The target is a STAS domain-containing protein from Cerasicoccus.

Target sequence: MSTEHFTVQDLENGRLILLQGQLHAAACGSMNDDLLAVCEETDGPVTFDLGGVSFVASSFLRTVLTVNRAKARDAGFAIINVQPEVKKVFKMAGLWDALGMSKTN

Starting nanobody, numbered sequentially along the chain: QVQLQESGGGLVQAGGSLRLSCAASGSIANIYMGGWYRQAPGKQRELVAAIFRNGNTGYANSVKGRFTISRDNAANTVYLQMNSLKPEDTAVYYCNVNERVGGVIPEGYWGQGTQVTVSS

Predicted structure:
């Protein structure tokens, strides 16, 4: 599946999802539902690549938490290449502990 | 903290082969994902190949069957073997390593890039 804001790369096991652009509230409506569907279609690990993402809205953060709950303990979940400004949003929104990041700092 | 140095790029005729190397200044045994990305002029950067800690790999459809990613943890190096090269493979190739020590957001590192040019 490919949209304006993400492309799915099937792996031997799981999926790598390459996100792009500014994920503001208007962009996140149908995109978030599509992302959840793509993650549910695999029993394997899911990786989000945010290297091309310069902004994220709060509804995207909720989607991240949903995928984390579904994948992190069993199949695996990671968010790679997060830009500094987006990393700050994760921290300010209080997601750091939920994503297990407090143990790395 | 980890520095990455790419090598092995250059000019090659279509049908030829190149092997890219990405030497890391520290251990890559703790990687979540190592990968090669490429960017051609006027285009967005795209993933070419990825290799995960468990050895799982993934490839862009345009390179599947022609490119092979691998790694040597003792040498702290990630490789990309590129066979049957085509002019559309022309791009700057970037090495990326994402090191996980905990949590779901690894620390990412990028090389400076190496040019691959494929002439027809």
């Amino acid at each position: 599946m490919s949209t304006e804001h993400f492309t799915v790369q099937d792996l031997e096991n799981g999926r790598l999802i390459l996100l792009q652009g500014q994920l503001h509230a208007a962009a996140c409506g149908s995109m978030n539902d599509d992302l959840l569907a793509v993650c549910e279609e695999t029993d394997g690990p899911v990786t989000f690549d945010l290297g091309g993402v310069s902004f994220v809205a709060s509804s995207f953060l909720r989607t991240v938490l949903t995928v984390n709950r579904a994948k992190a303990r069993d199949a695996g979940f990671a968010i790679i290449n997060v830009q500094p400004e987006v990393k700050k949003v994760f921290k300010m929104a209080g997601l750091w502990d939920a994503l297990g990041m407090s143990k790395t700092n | 903290q980890v520095q990455l140095q790419e090598s092995g790029g250059g000019l090659v005729q279509a049908g030829g082969s190149l092997r890219l190397s990405c030497a890391a200044s520290g251990s890559i045994a703790n990687i979540y994902m190592g990968g090669w990305y490429r960017q051609a002029p006027g285009k967005q950067r795209e993933l070419v190949a990825a290799i995960f800690r468990n050895g799982n790999t993934g490839y862009a459809n345009s390179v599947k069957g022609r490119f092979t990613i691998s790694r040597d943890n003792a040498a702290n190096t990630v490789y990309l073997q590129m066979n049957s090269l085509k002019p559309e493979d022309t791009a700057v190739y970037y090495c990326n390593v994402n090191e996980r020590v905990g949590g779901v957001i690894p620390e990412g590192y990028w090389g400076q890039g190496t040019q691959v040019t494929v002439s027809s």

All structures here are computed models, and the binding outcomes are predictions drawn from them, not measurements.

## Round 1: G103L

G103, in the binder's CDR3, only grazes target L99, G100 and M101. Compared with the starting design, G103L is predicted to reduce affinity. Leucine merely brushes target G100, while binder V104 loses its backbone hydrogen bonds to target I79 and L99. The loop may need glycine's flexibility to make that pairing.

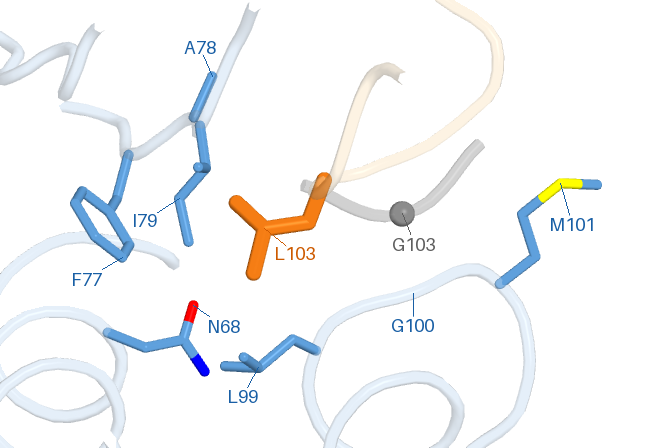
G103L near target I79, L99 and G100, with the old residue gray, the new one orange and target residues blue. Throughout, dashed lines are the polar contacts of just the one model drawn; the description keeps to bonds found in a majority of the models.

## Round 2: R53S

R53, in CDR2, has no lasting contact with the target. Predicted status of R53S: affinity improves, and this becomes the working design. Serine makes no lasting contact either, so the contacts do not explain the gain.

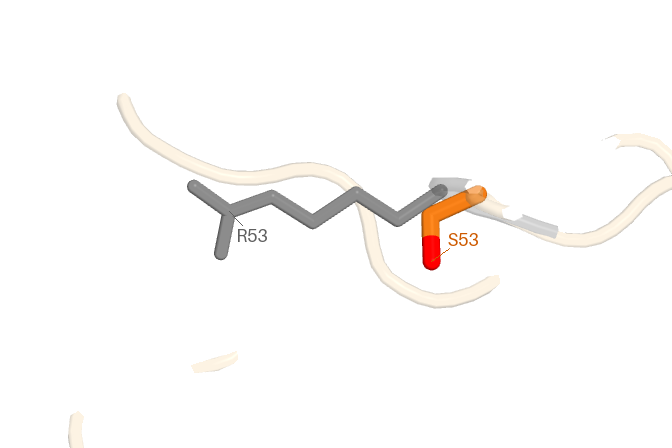
R53S, with no target residue near enough to draw.

## Round 3: Y32W

Y32, in CDR1, hydrogen-bonds to target T47 and lies against strand residues T47, A78 and I80. The modeled outcome of Y32W is a large loss of binding. Tryptophan still bonds to T47 but leaves I80, touching target P45, G76, F77 and A78. The larger ring probably fits this surface poorly.

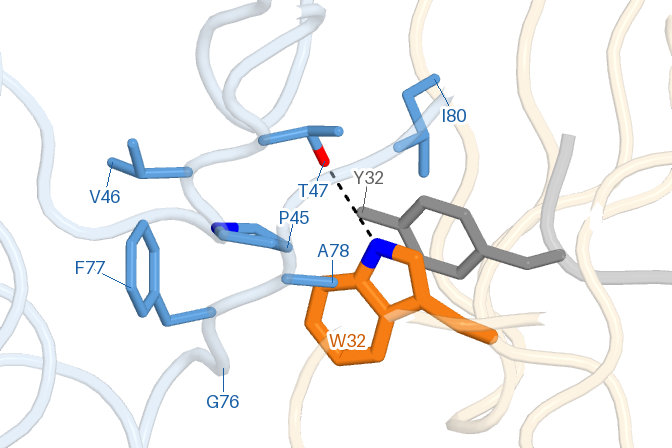
Y32W with target P45, T47, F77, A78 and I80.

## Round 4: G103P

Proline replaces the CDR3 glycine that skims target L99, G100 and M101. G103P is expected to leave the binder far less able to bind. The pose shifts, and P103 takes over binder V104's backbone bond to target I79. Both substitutions here disturb V104's pairing, suggesting that glycine permits the required loop shape.

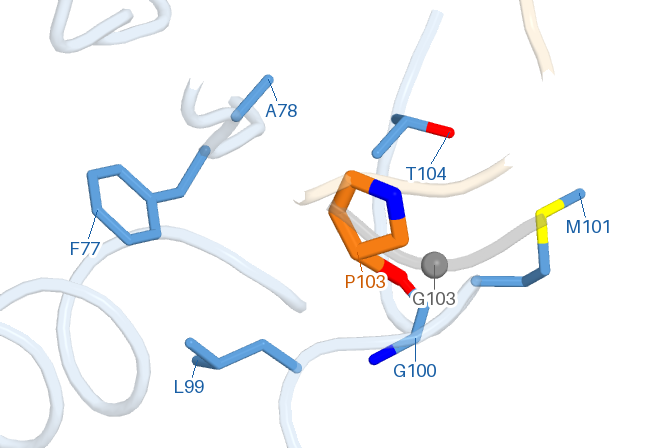
G103P with target F77, A78, L99 and G100.

## Round 5: Y32I

Isoleucine replaces the CDR1 ring that covers target T47, A78 and I80. Y32I sharply lowers computed affinity. I32 touches only I80, probably because a short, branched side chain cannot span the patch as a flat ring does.

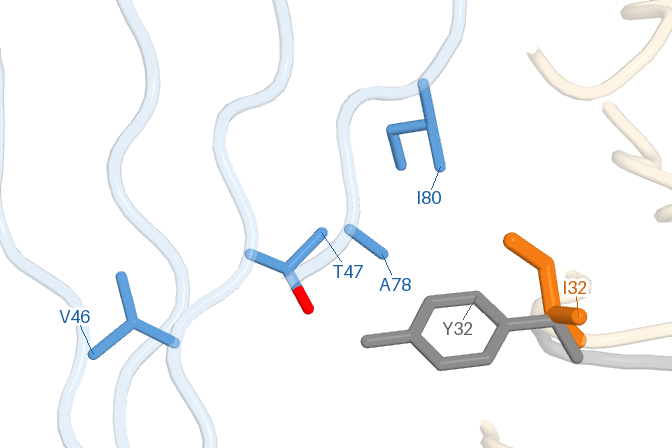
Y32I with target V46, T47, A78 and I80.

## Round 6: I31F and S53R

Neither I31 in CDR1 nor S53 in CDR2 consistently touches the target. With I31F and S53R included, the binder is predicted to underperform the working design. Neither new residue makes a stable contact that would explain this. Restoring arginine undoes the round 2 substitution and may account for the loss, but the effect of I31F is not isolated.

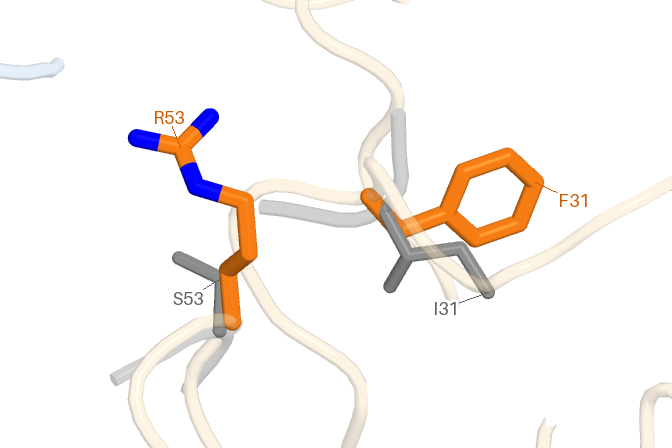
I31F and S53R, with no target residue within drawing range.

## Round 7: N98Y

N98, in CDR3, rests against target I80. Compared with the working design, N98Y is predicted to reduce affinity greatly. The variant cannot be placed reliably on the target, so its contacts are unknown. Tyrosine may be a poor match for a site that accommodates a small polar amide.

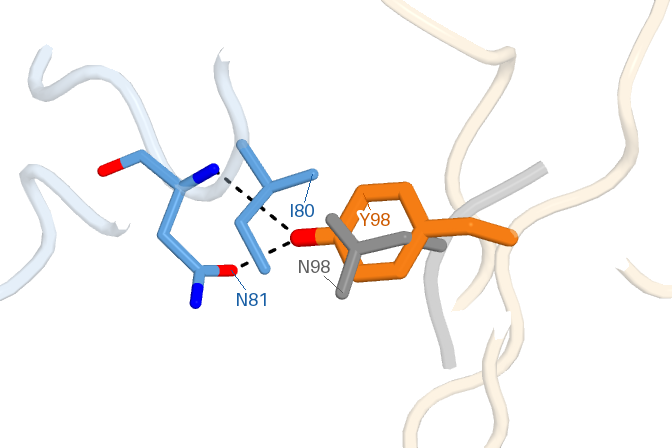
N98Y with target I80 and N81.

## Round 8: N56S and G108A

N56, in CDR2, touches target loop residue N13 and hydrogen-bonds to its backbone, while G108, in CDR3, has no persistent contact. Predicted status of N56S with G108A: affinity improves, and both join the working design.

Serine keeps the N13 bond, and alanine's methyl group meets target N81. Binder N98 gains hydrogen bonds to N81's side chain and backbone, and binder T57 gains one to target E12. Both regions may fit more closely, though neither substitution can be credited alone.

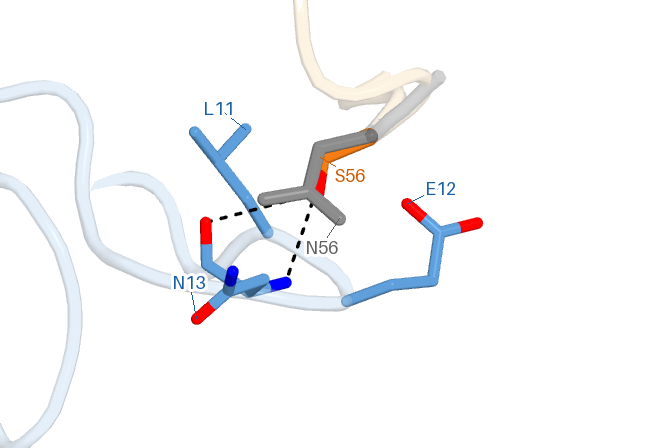
N56S with target L11, E12 and N13.

## Round 9: Y32I

In the updated working design, Y32 still bonds to target T47 and covers A78 and I80. The computed outcome of Y32I is again a large loss of binding. Isoleucine now holds no stable contact, and binder T57 loses hydrogen bonds to target E12. The round 8 substitutions apparently cannot compensate for the missing ring.

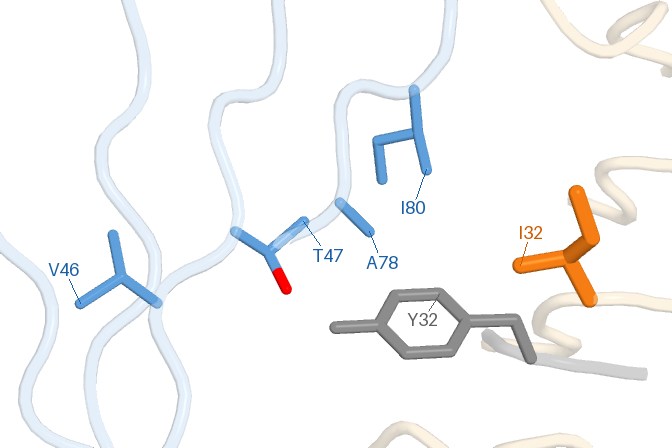
Y32I beside target T47, A78 and I80.

## Round 10: I105N

I105, in CDR3, nestles among the target's hydrophobic I79, V82, F90, W96, L99 and M101. I105N is expected to leave the binder less able to bind. Asparagine hydrogen-bonds to I79's backbone but gives up V82, F90 and M101. The bond probably does not repay the lost packing and the cost of burying an amide.

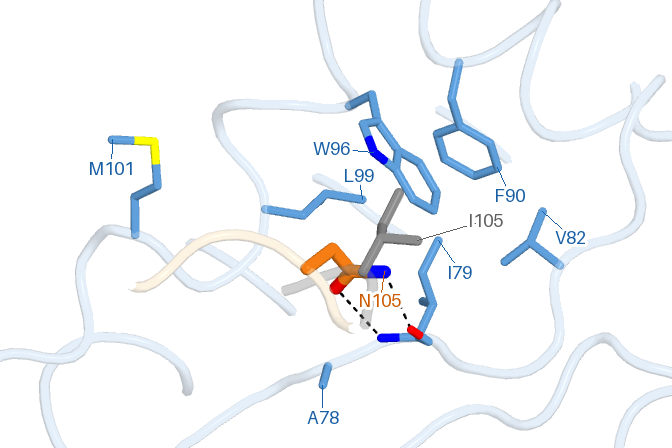
I105N with target I79, V82, F90, W96, L99 and M101.

## Round 11: Y32R

Arginine replaces the CDR1 tyrosine lying across target T47, A78 and I80. Y32R lowers predicted affinity steeply. No dependable pose emerges, but a flexible, charged side chain seems ill suited to this largely nonpolar patch.

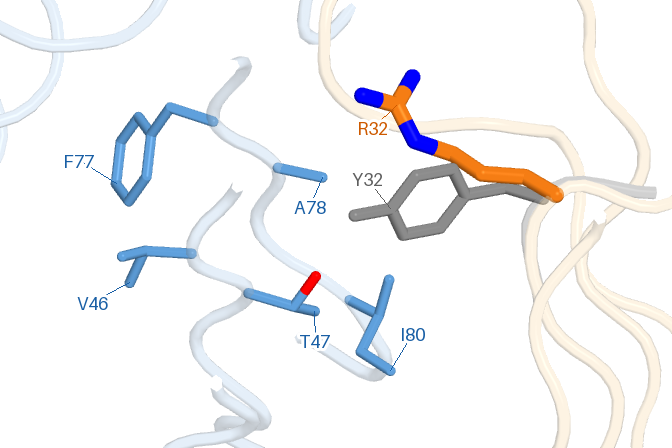
Y32R with target T47, F77, A78 and I80.

## Round 12: V104T

V104, in CDR3, contacts target F77 and L99 and pairs its backbone with those of I79 and L99. With V104T included, the binder is predicted to fall short of the working design. Threonine only brushes target M101. Since the two side chains are similar in shape, the added polarity is the likely cause.

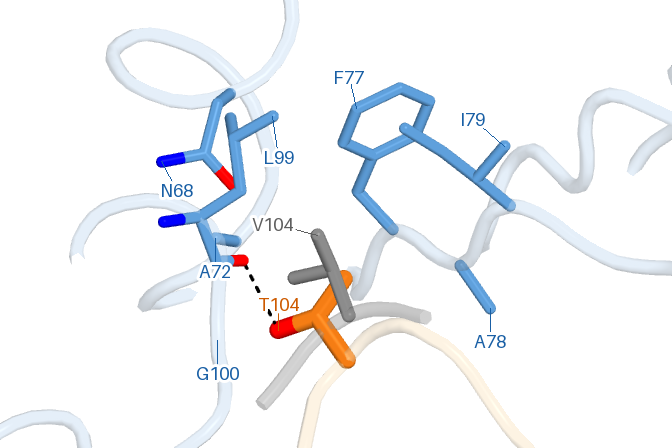
V104T with target F77, A78, I79 and L99.

## Round 13: S56R and N98L

S56, in CDR2, bonds to the backbone of target N13. N98, in CDR3, touches target I80 and hydrogen-bonds to N81. Compared with the working design, S56R with N98L is predicted to reduce affinity severely. The pose is too uncertain to read contacts from, and this round cannot separate the two substitutions.

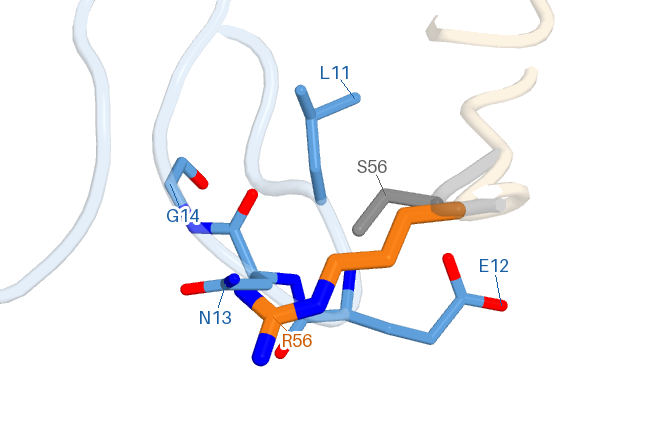
S56R near target L11, E12, N13 and G14, with the variant laid onto the earlier design's pose.

## Round 14: N98L

Only binder N98, the partner of target I80 and N81, changes here. Predicted status of N98L: affinity falls far below that of the working design. Again there is no reliable pose. Leucine cannot make the amide's hydrogen bonds, and together with N98Y this suggests a need for a compact polar residue. N98L is enough to explain round 13, leaving the effect of S56R unknown.

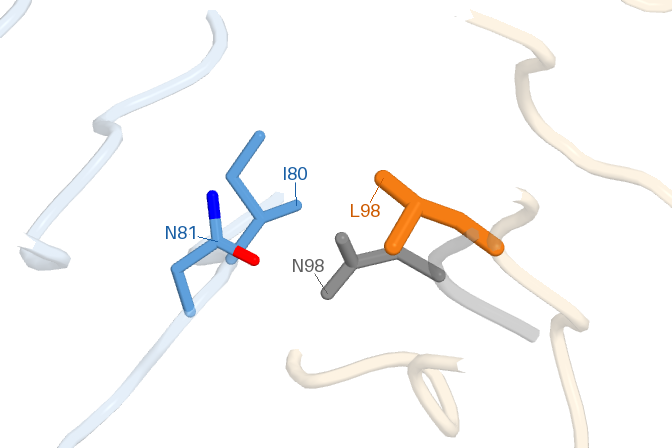
N98L with target I80 and N81.

## Round 15: Y32F

This substitution removes the hydroxyl from Y32, which bonds to target T47 and lies on A78 and I80. The modeled outcome of Y32F is essentially no change in binding, and the working design keeps tyrosine. Phenylalanine loses T47 but retains A78 and I80. Given the tryptophan, isoleucine and arginine variants, a ring of this size seems to matter more than the hydrogen bond.

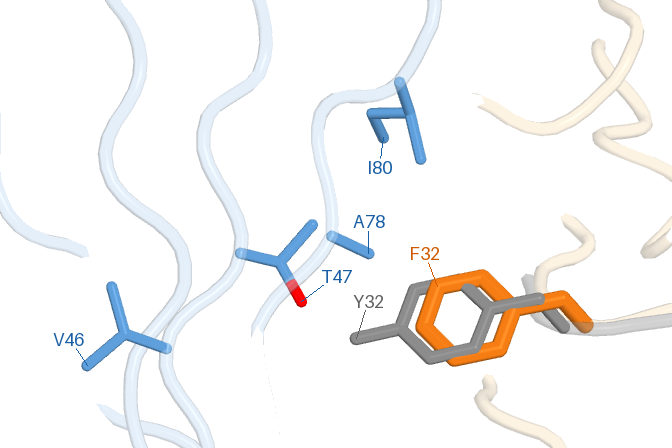
Y32F with target V46, T47, A78 and I80.

## Round 16: F52H

F52, in CDR2, sits against target L11, L16 and T47. F52H is expected to leave the binder better able to bind, and it enters the working design. Histidine contacts target P45 instead. Binder M33 now reaches target T47, and binder L47 reaches target Q9 and L16, although binder I105 loses target I79. The smaller, more polar ring may let its neighbors settle closer.

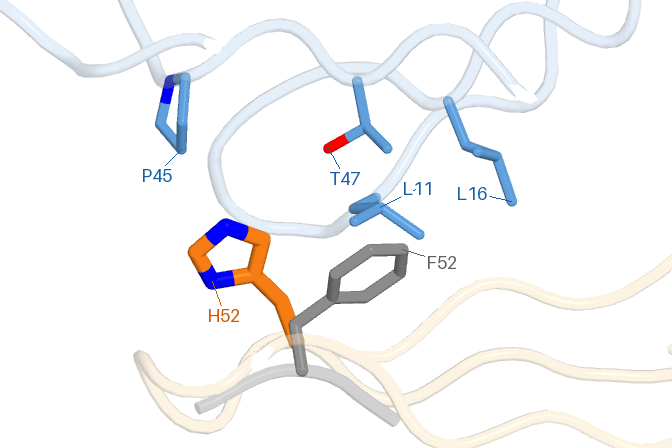
F52H with target L11, L16, P45 and T47.

## Round 17: A50Y

A50, in CDR2, lightly touches target L11 and L16. A50Y greatly lowers computed affinity. Tyrosine presses against L11, but the pose shifts, and binder Y32 and M33 both lose target T47. The added bulk probably displaces the binder, at a cost that new bonds to target Q9 and E12 do not offset.

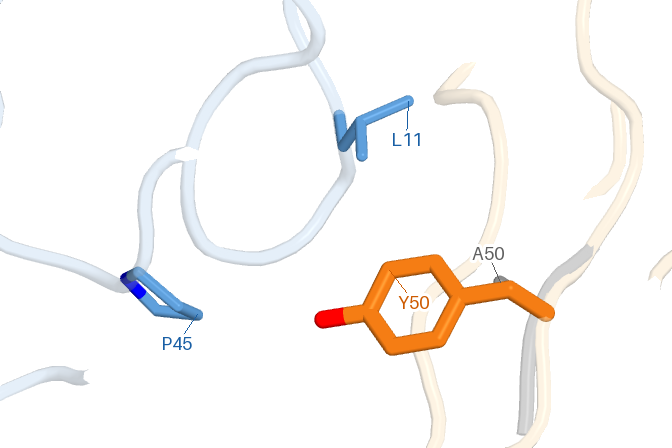
A50Y near target L11 and P45, with the old binder laid onto the new pose.

## Final design

The best design is the one from round 16, carrying F52H, R53S, N56S and G108A. It is predicted to bind far better than the starting nanobody, and its interface is modeled with confidence.

Final sequence: QVQLQESGGGLVQAGGSLRLSCAASGSIANIYMGGWYRQAPGKQRELVAAIHSNGSTGYANSVKGRFTISRDNAANTVYLQMNSLKPEDTAVYYCNVNERVGGVIPEAYWGQGTQVTVSS

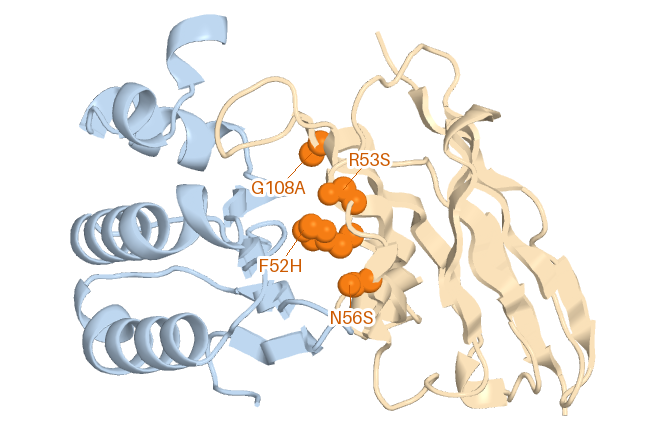
The final complex, with the target pale blue, the binder pale orange and side chains that differ from the start as orange spheres.

## What the predictions favor

The predictions favor a CDR3 that pairs its backbone with target I79 and L99 and presents nonpolar side chains: V104 against target F77 and L99, and I105 among V82, F90, W96 and M101. Glycine is preferred at binder position 103. Position 32 favors tyrosine or phenylalanine over target A78 and I80, and position 98 a small amide that hydrogen-bonds to target N81.

In CDR2, the small polar S56 and T57 hold the target's E12–N13 loop, with S56 favored jointly with A108 in CDR3. Histidine is preferred to phenylalanine at 52, and serine to arginine at 53.

In the binder, the models argue against polar residues at 104 and 105, leucine or proline at 103, leucine or tyrosine at 98, an oversized or nonaromatic side chain at 32, and a bulky ring at 50.